Edits to a helical minibinder at the surface of OhrB

The surface covered by the binder consisted mostly of loops, together with a neighbouring patch of strands, on the organic hydroperoxide resistance protein OhrB from Micrococcales. The binder was a helical protein of 88 residues. All structures and binding outcomes described here were computed by a predictive model, and none was measured.

Target sequence: MSDPLYTATATSTGNGRSGQVKSDGGRLDLTLAMPPQMGGSGDGTNPEELFAAGFSACFHSALLVAARQDGVALTGSSVTTSVGIGPRENGAFGLSVALRVGLPGLEQEVADRLAERAHQICPYSNATRGNIPVELVAVTDAALEPAAL

Starting binder sequence: DSRLNRLGRAFIELMRRDPERAGELVRELRPELSEEDYALYSNFAMVLFRAAALGEENIEAMMDRYGFTPEQKRIIEDILERLLRRAQ

In the starting design, which was the first lead, binder residues M15, P19, V26 and R27 of the first two helices lay along the target loop from Q37 to D43. The third helix ran from target N15 and S18, past M34 and M38, to P87 and F93 on the strands. Each mutant was made from the current lead and compared with it.

M15->I in the binder's first helix produced tighter predicted binding than the starting design. The methionine had rested against target M38 and G39, whereas the isoleucine met Q37, and binder A45 also lost its contact with G39. Isoleucine is shorter and less flexible than methionine and may have fitted the loop's edge at a lower cost in motion, although the contacts alone did not explain the gain. This mutant became the current lead.

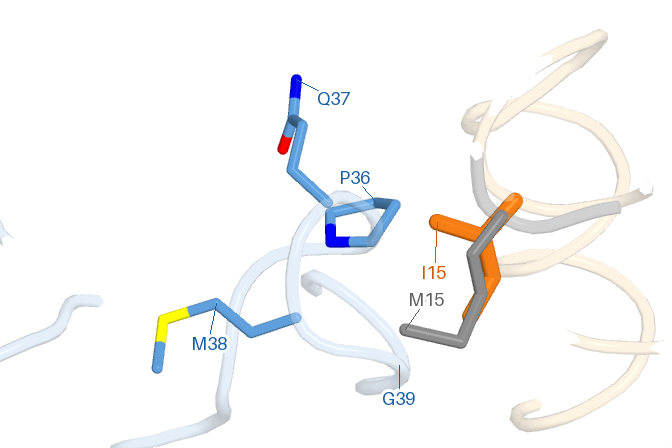
M15->I beside target P36, Q37, M38 and G39, with the old side chain in gray, the new one in orange and target residues in blue. Only one of the repeated predictions is pictured each time, with dashes for its possible hydrogen bonds; the text goes by what most predictions agree on, which may be fewer bonds.

By the model's reckoning, the mutant with I15->Y and V26->I was a far weaker binder than the current lead. Binder I15 had touched target Q37, and V26 in the second helix had touched G40 and S41, but the mutant could not be placed reliably on the target. Both edits added bulk beside the same loop, so crowding was plausible, though neither could be blamed individually. Both were dropped.

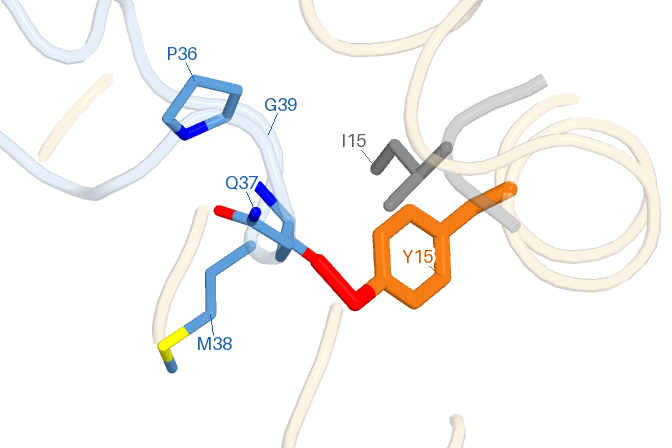
I15->Y shown with target P36, Q37, M38 and G39.

With R27->K in the second helix, predicted affinity was neither gained nor lost. The arginine had hydrogen-bonded to the backbone of target S41 and lain against S41 and D43. Lysine kept only the contact with D43. This suggested that the hydrogen bond was dispensable as long as a long, positively charged side chain remained near the acidic aspartate. The lead kept R27.

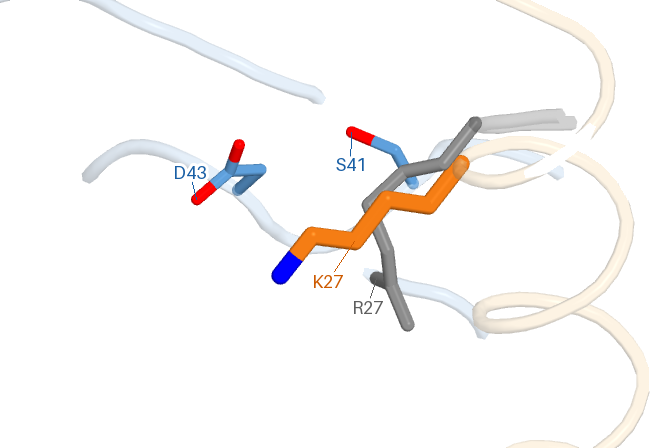
R27->K shown with target S41 and D43.

G23->A together with A45->V gave looser modelled binding than the current lead. In the second helix, G23 had only grazed target P36, G40 and S41, and the added methyl group made fuller contact with P36 and S41. In the third helix, valine kept the contact of A45 with target M34 and also reached G39. Elsewhere, binder I15 gained G39 and V26 lost G40. The added contacts evidently brought no net benefit, but this mutant alone could not show which edit was at fault. It was set aside.

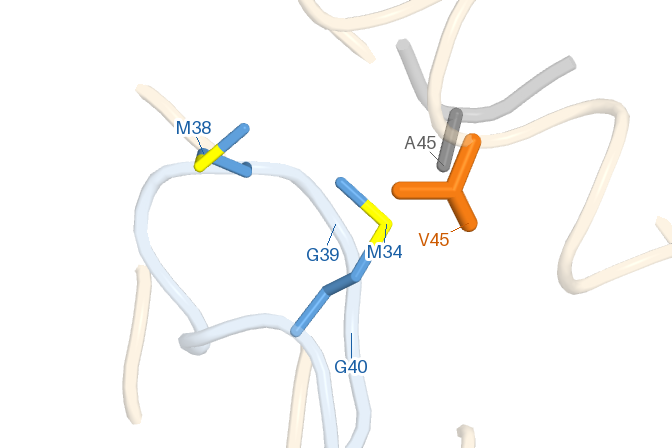
A45->V shown with target M34, M38, G39 and G40.

A45->V on its own was also predicted to make a weaker binder than the current lead. Valine again touched both target M34 and G39. Binder I15 gained G39 and A39 formed a backbone hydrogen bond to target N15, but binder M46 lost its contact with target M38. The branched side chain, which is also less suited to a helix than alanine, may have disturbed the fit of its neighbours. This edit could therefore have accounted for the preceding loss, and A45 was retained.

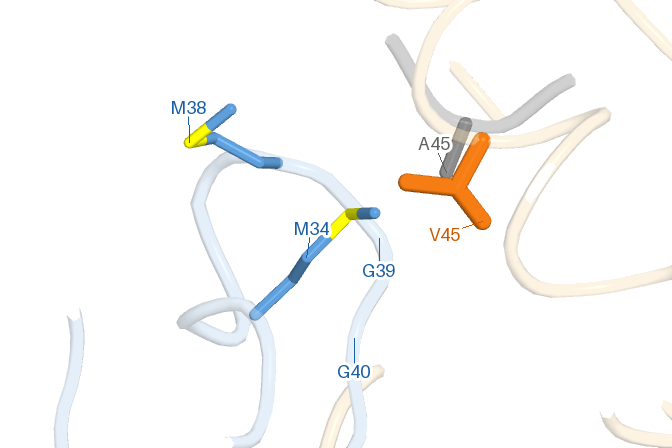
A45->V as a single edit, shown with target M34, M38, G39 and G40.

As a result of I15->R and G23->A, much of the predicted affinity was lost. The lead's contact between I15 and target Q37, and the light touch of G23 on the loop, had no dependable counterpart because the model found no convincing arrangement of the complex. Alanine at position 23 had already been accommodated in a modelled complex, so the long, charged arginine was the likelier cause, although it was not tested alone. Neither edit was kept.

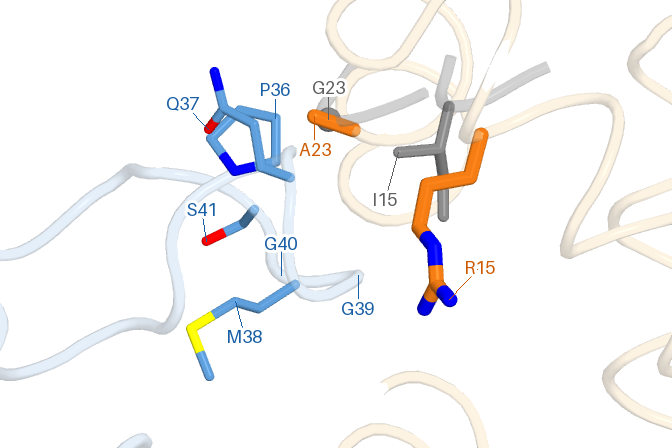
I15->R and G23->A shown with target P36, Q37, M38, G39, G40 and S41.

The pair I15->M and R50->A, when compared with the current lead, produced looser predicted binding. The restored methionine left target Q37 and returned to M38 and G39. In the lead, R50 of the third helix had lain across target P87, G91 and F93 and hydrogen-bonded to the backbone of R88 and A92. Alanine kept only F93, and binder M46 lost its contact with target R17. Because methionine at position 15 had already compared unfavorably with isoleucine, the loss could not be assigned to R50->A. The lead was unchanged.

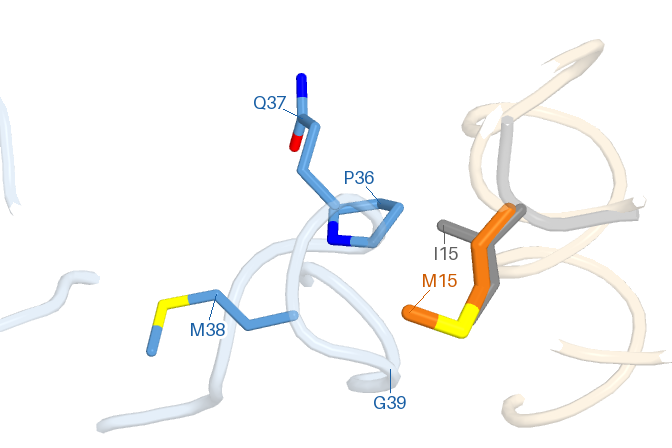
I15->M shown with target P36, Q37, M38 and G39.

The model rated the I15->Q mutant a far weaker binder than the current lead. The isoleucine contact with target Q37 gave way to a complex too uncertain to interpret. Glutamine is close to methionine in size but ends in a polar amide, so bulk alone seemed an unlikely explanation. Taken with the tyrosine and arginine mutants, the result suggested that position 15 needed a nonpolar side chain of moderate size, whether for the interface or for the binder's own fold. I15 stayed.

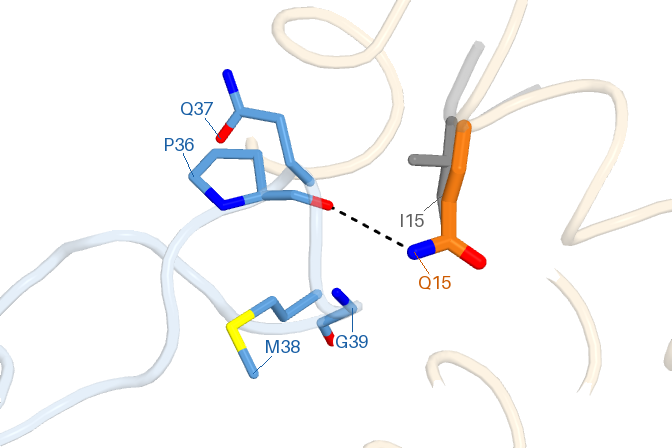
I15->Q shown with target P36, Q37, M38 and G39.

After R50->M, computed affinity was essentially unchanged. Methionine covered target P87, G91 and F93 as arginine had, but could not reproduce the hydrogen bonds to the backbone of R88 and A92. Those bonds and the positive charge thus appeared unnecessary, and nonpolar contact with the proline and phenylalanine rings seemed sufficient. The edit was not carried forward.

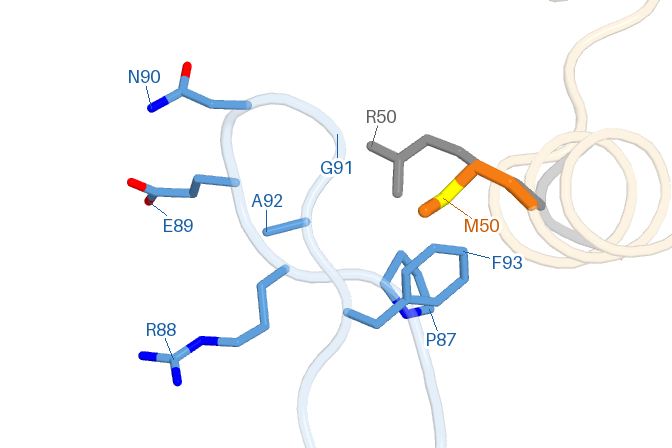
R50->M shown with target P87, R88, E89, N90, G91, A92 and F93.

Y41->F in the third helix produced far looser predicted binding than the current lead. The tyrosine had formed a hydrogen bond to the backbone of target G39, and with phenylalanine the binder had no trustworthy position on the target. The two residues differ only by a hydroxyl group, which made that bond a likely anchor for the glycine-rich loop. Y41 was retained.

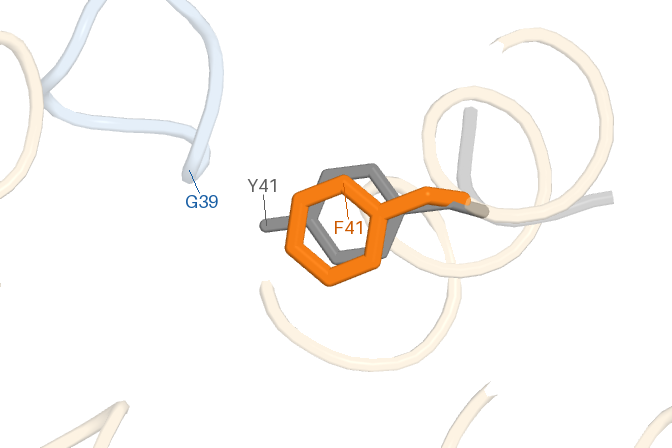
Y41->F shown with target G39.

By the model's estimate, the A53->E mutant was about as good a binder as the current lead. Both alanine and glutamate, late in the third helix, touched target P87. The glutamate probably met the proline with the base of its side chain and left its charge in solvent, which would explain the tolerance. The lead kept A53.

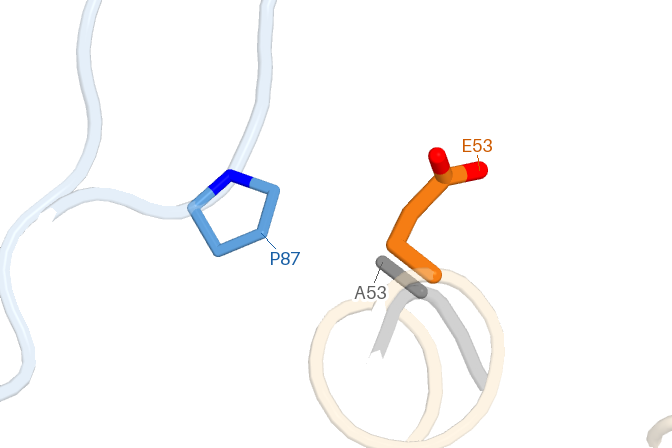
A53->E shown with target P87.

As a result of G23->A and F49->M, predicted affinity was gained. A23 again sat against target P36 and S41, which glycine had scarcely reached. In the third helix, F49 had contacted target M38, I85 and F93, while methionine contacted only M38. Binder I15 gained G39, Y66 in the fourth helix formed a hydrogen bond to the backbone of target G91, and V26 lost G40. Alanine may have steadied its helix and filled a small gap, and the flexible methionine may have let the binder settle differently, but their contributions were not separated. The mutant became the current lead with both edits.

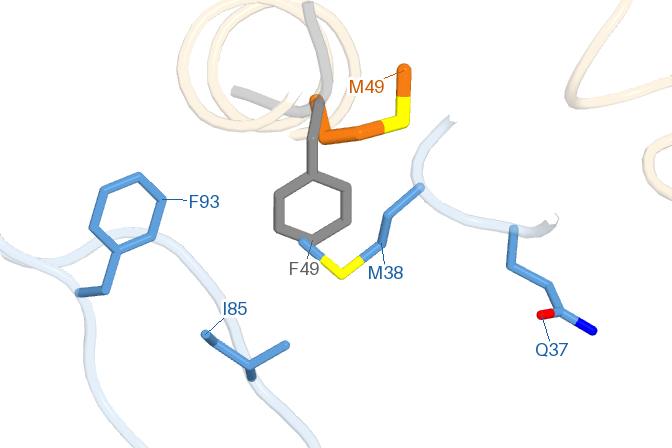
F49->M shown with target Q37, M38, I85 and F93.

P19->L combined with R50->N gave far looser modelled binding than the current lead. Binder P19, early in the second helix, had lain against target P36 and Q37, and R50 had spanned the patch from P87 to F93. No credible complex emerged for the mutant. Replacing the proline could have altered the start of its helix, and the short, polar asparagine could have suited the nonpolar rings poorly. Either or both may have been responsible, and both were discarded.

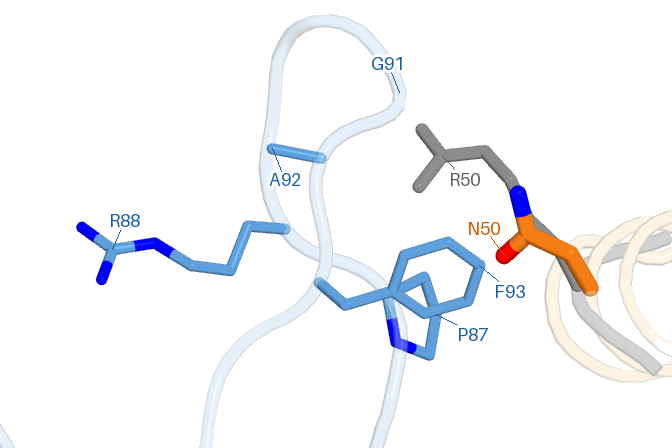
R50->N shown with target P87, R88, G91, A92 and F93.

According to the model, the R27->L mutant was a far weaker binder than the current lead. Leucine still touched target S41 but lost both the hydrogen bond to its backbone and the contact with D43. Lysine had lacked the same hydrogen bond without penalty while still reaching D43. The comparison, though made on different leads, pointed to positive charge near the aspartate as the important feature. R27 remained.

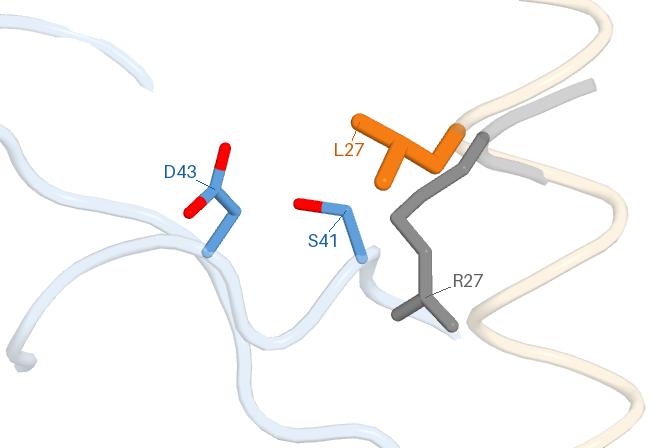
R27->L shown with target S41 and D43.

With A39->L near the start of the third helix, predicted affinity fell sharply. Both alanine and leucine touched target N15, so the contacts did not explain the loss. A large hydrophobic side chain may simply have fitted badly against this polar loop. The edit was rejected.

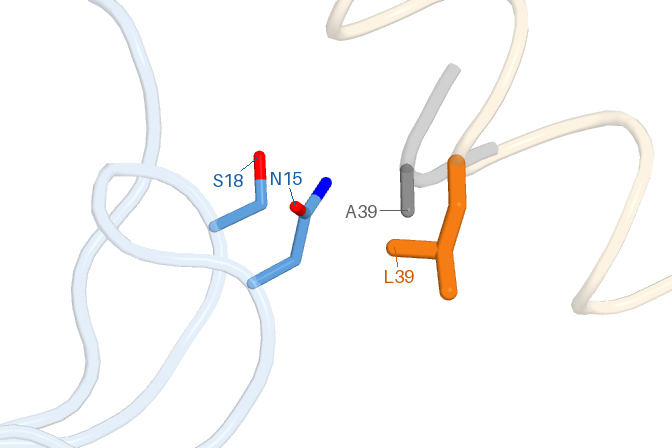
A39->L shown with target N15 and S18.

S42->N and R50->A, both in the third helix, together produced tighter predicted binding than the current lead. S42 had hydrogen-bonded to target S18, and asparagine lay against S18 without that bond. A50 gave up the arginine's contact with target G91 and its hydrogen bonds to R88 and A92, but touched both P87 and F93. Binder A45 shifted from target M34 to G39. The helix may have reseated slightly, although the contacts gave no clear reason for the gain and neither edit was tested alone. Both were carried forward.

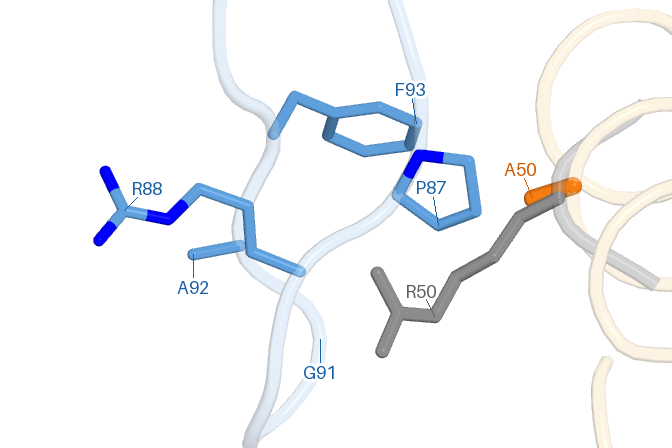
R50->A shown with target P87, R88, G91, A92 and F93.

This last mutant was the best design overall. It carried M15->I, G23->A, S42->N, F49->M and R50->A, had a confidently modelled interface, and was predicted to bind far better than the starting design.

Final binder sequence: DSRLNRLGRAFIELIRRDPERAAELVRELRPELSEEDYALYNNFAMVLMAAAALGEENIEAMMDRYGFTPEQKRIIEDILERLLRRAQ

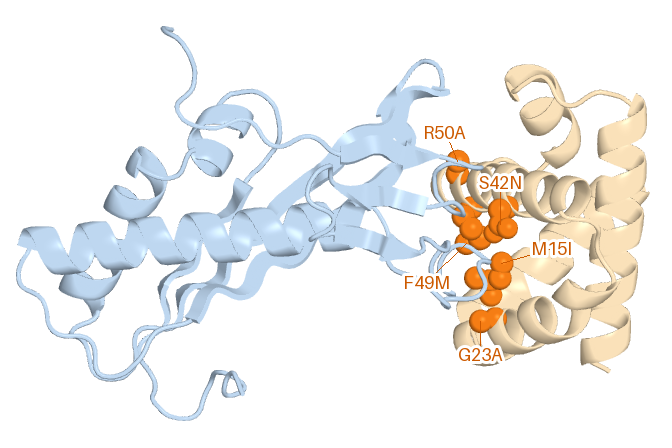
The whole final complex, with the target in pale blue, the binder in pale orange and side chains that differ from the start as orange spheres.

Against this target, the predictions favored a binder that held the loop from P36 to D43 with a few specific side chains. The clearest preferences were a tyrosine at binder position 41 to hydrogen-bond to the backbone of target G39, a positive residue at position 27 beside target D43, and a medium-sized nonpolar residue at position 15, with isoleucine the best of those tried. Alanine was preferred to larger residues at position 39, facing target N15, and at position 45, facing M34 and G39. A23 with M49, and N42 with A50, were favored as pairs.

The rest of the modelled interface was largely nonpolar, with binder M46 and M49 against target M38, and A50, A53, L54 and Y66 over the patch formed by P87, G91 and F93. This patch seemed more permissive, accepting arginine, methionine or alanine at position 50 and glutamate at position 53. The predictions argued against removing the hydroxyl at position 41, replacing the charge at 27 with leucine, placing polar or very large residues at 15, enlarging 39 or 45, and combining leucine at 19 with asparagine at 50.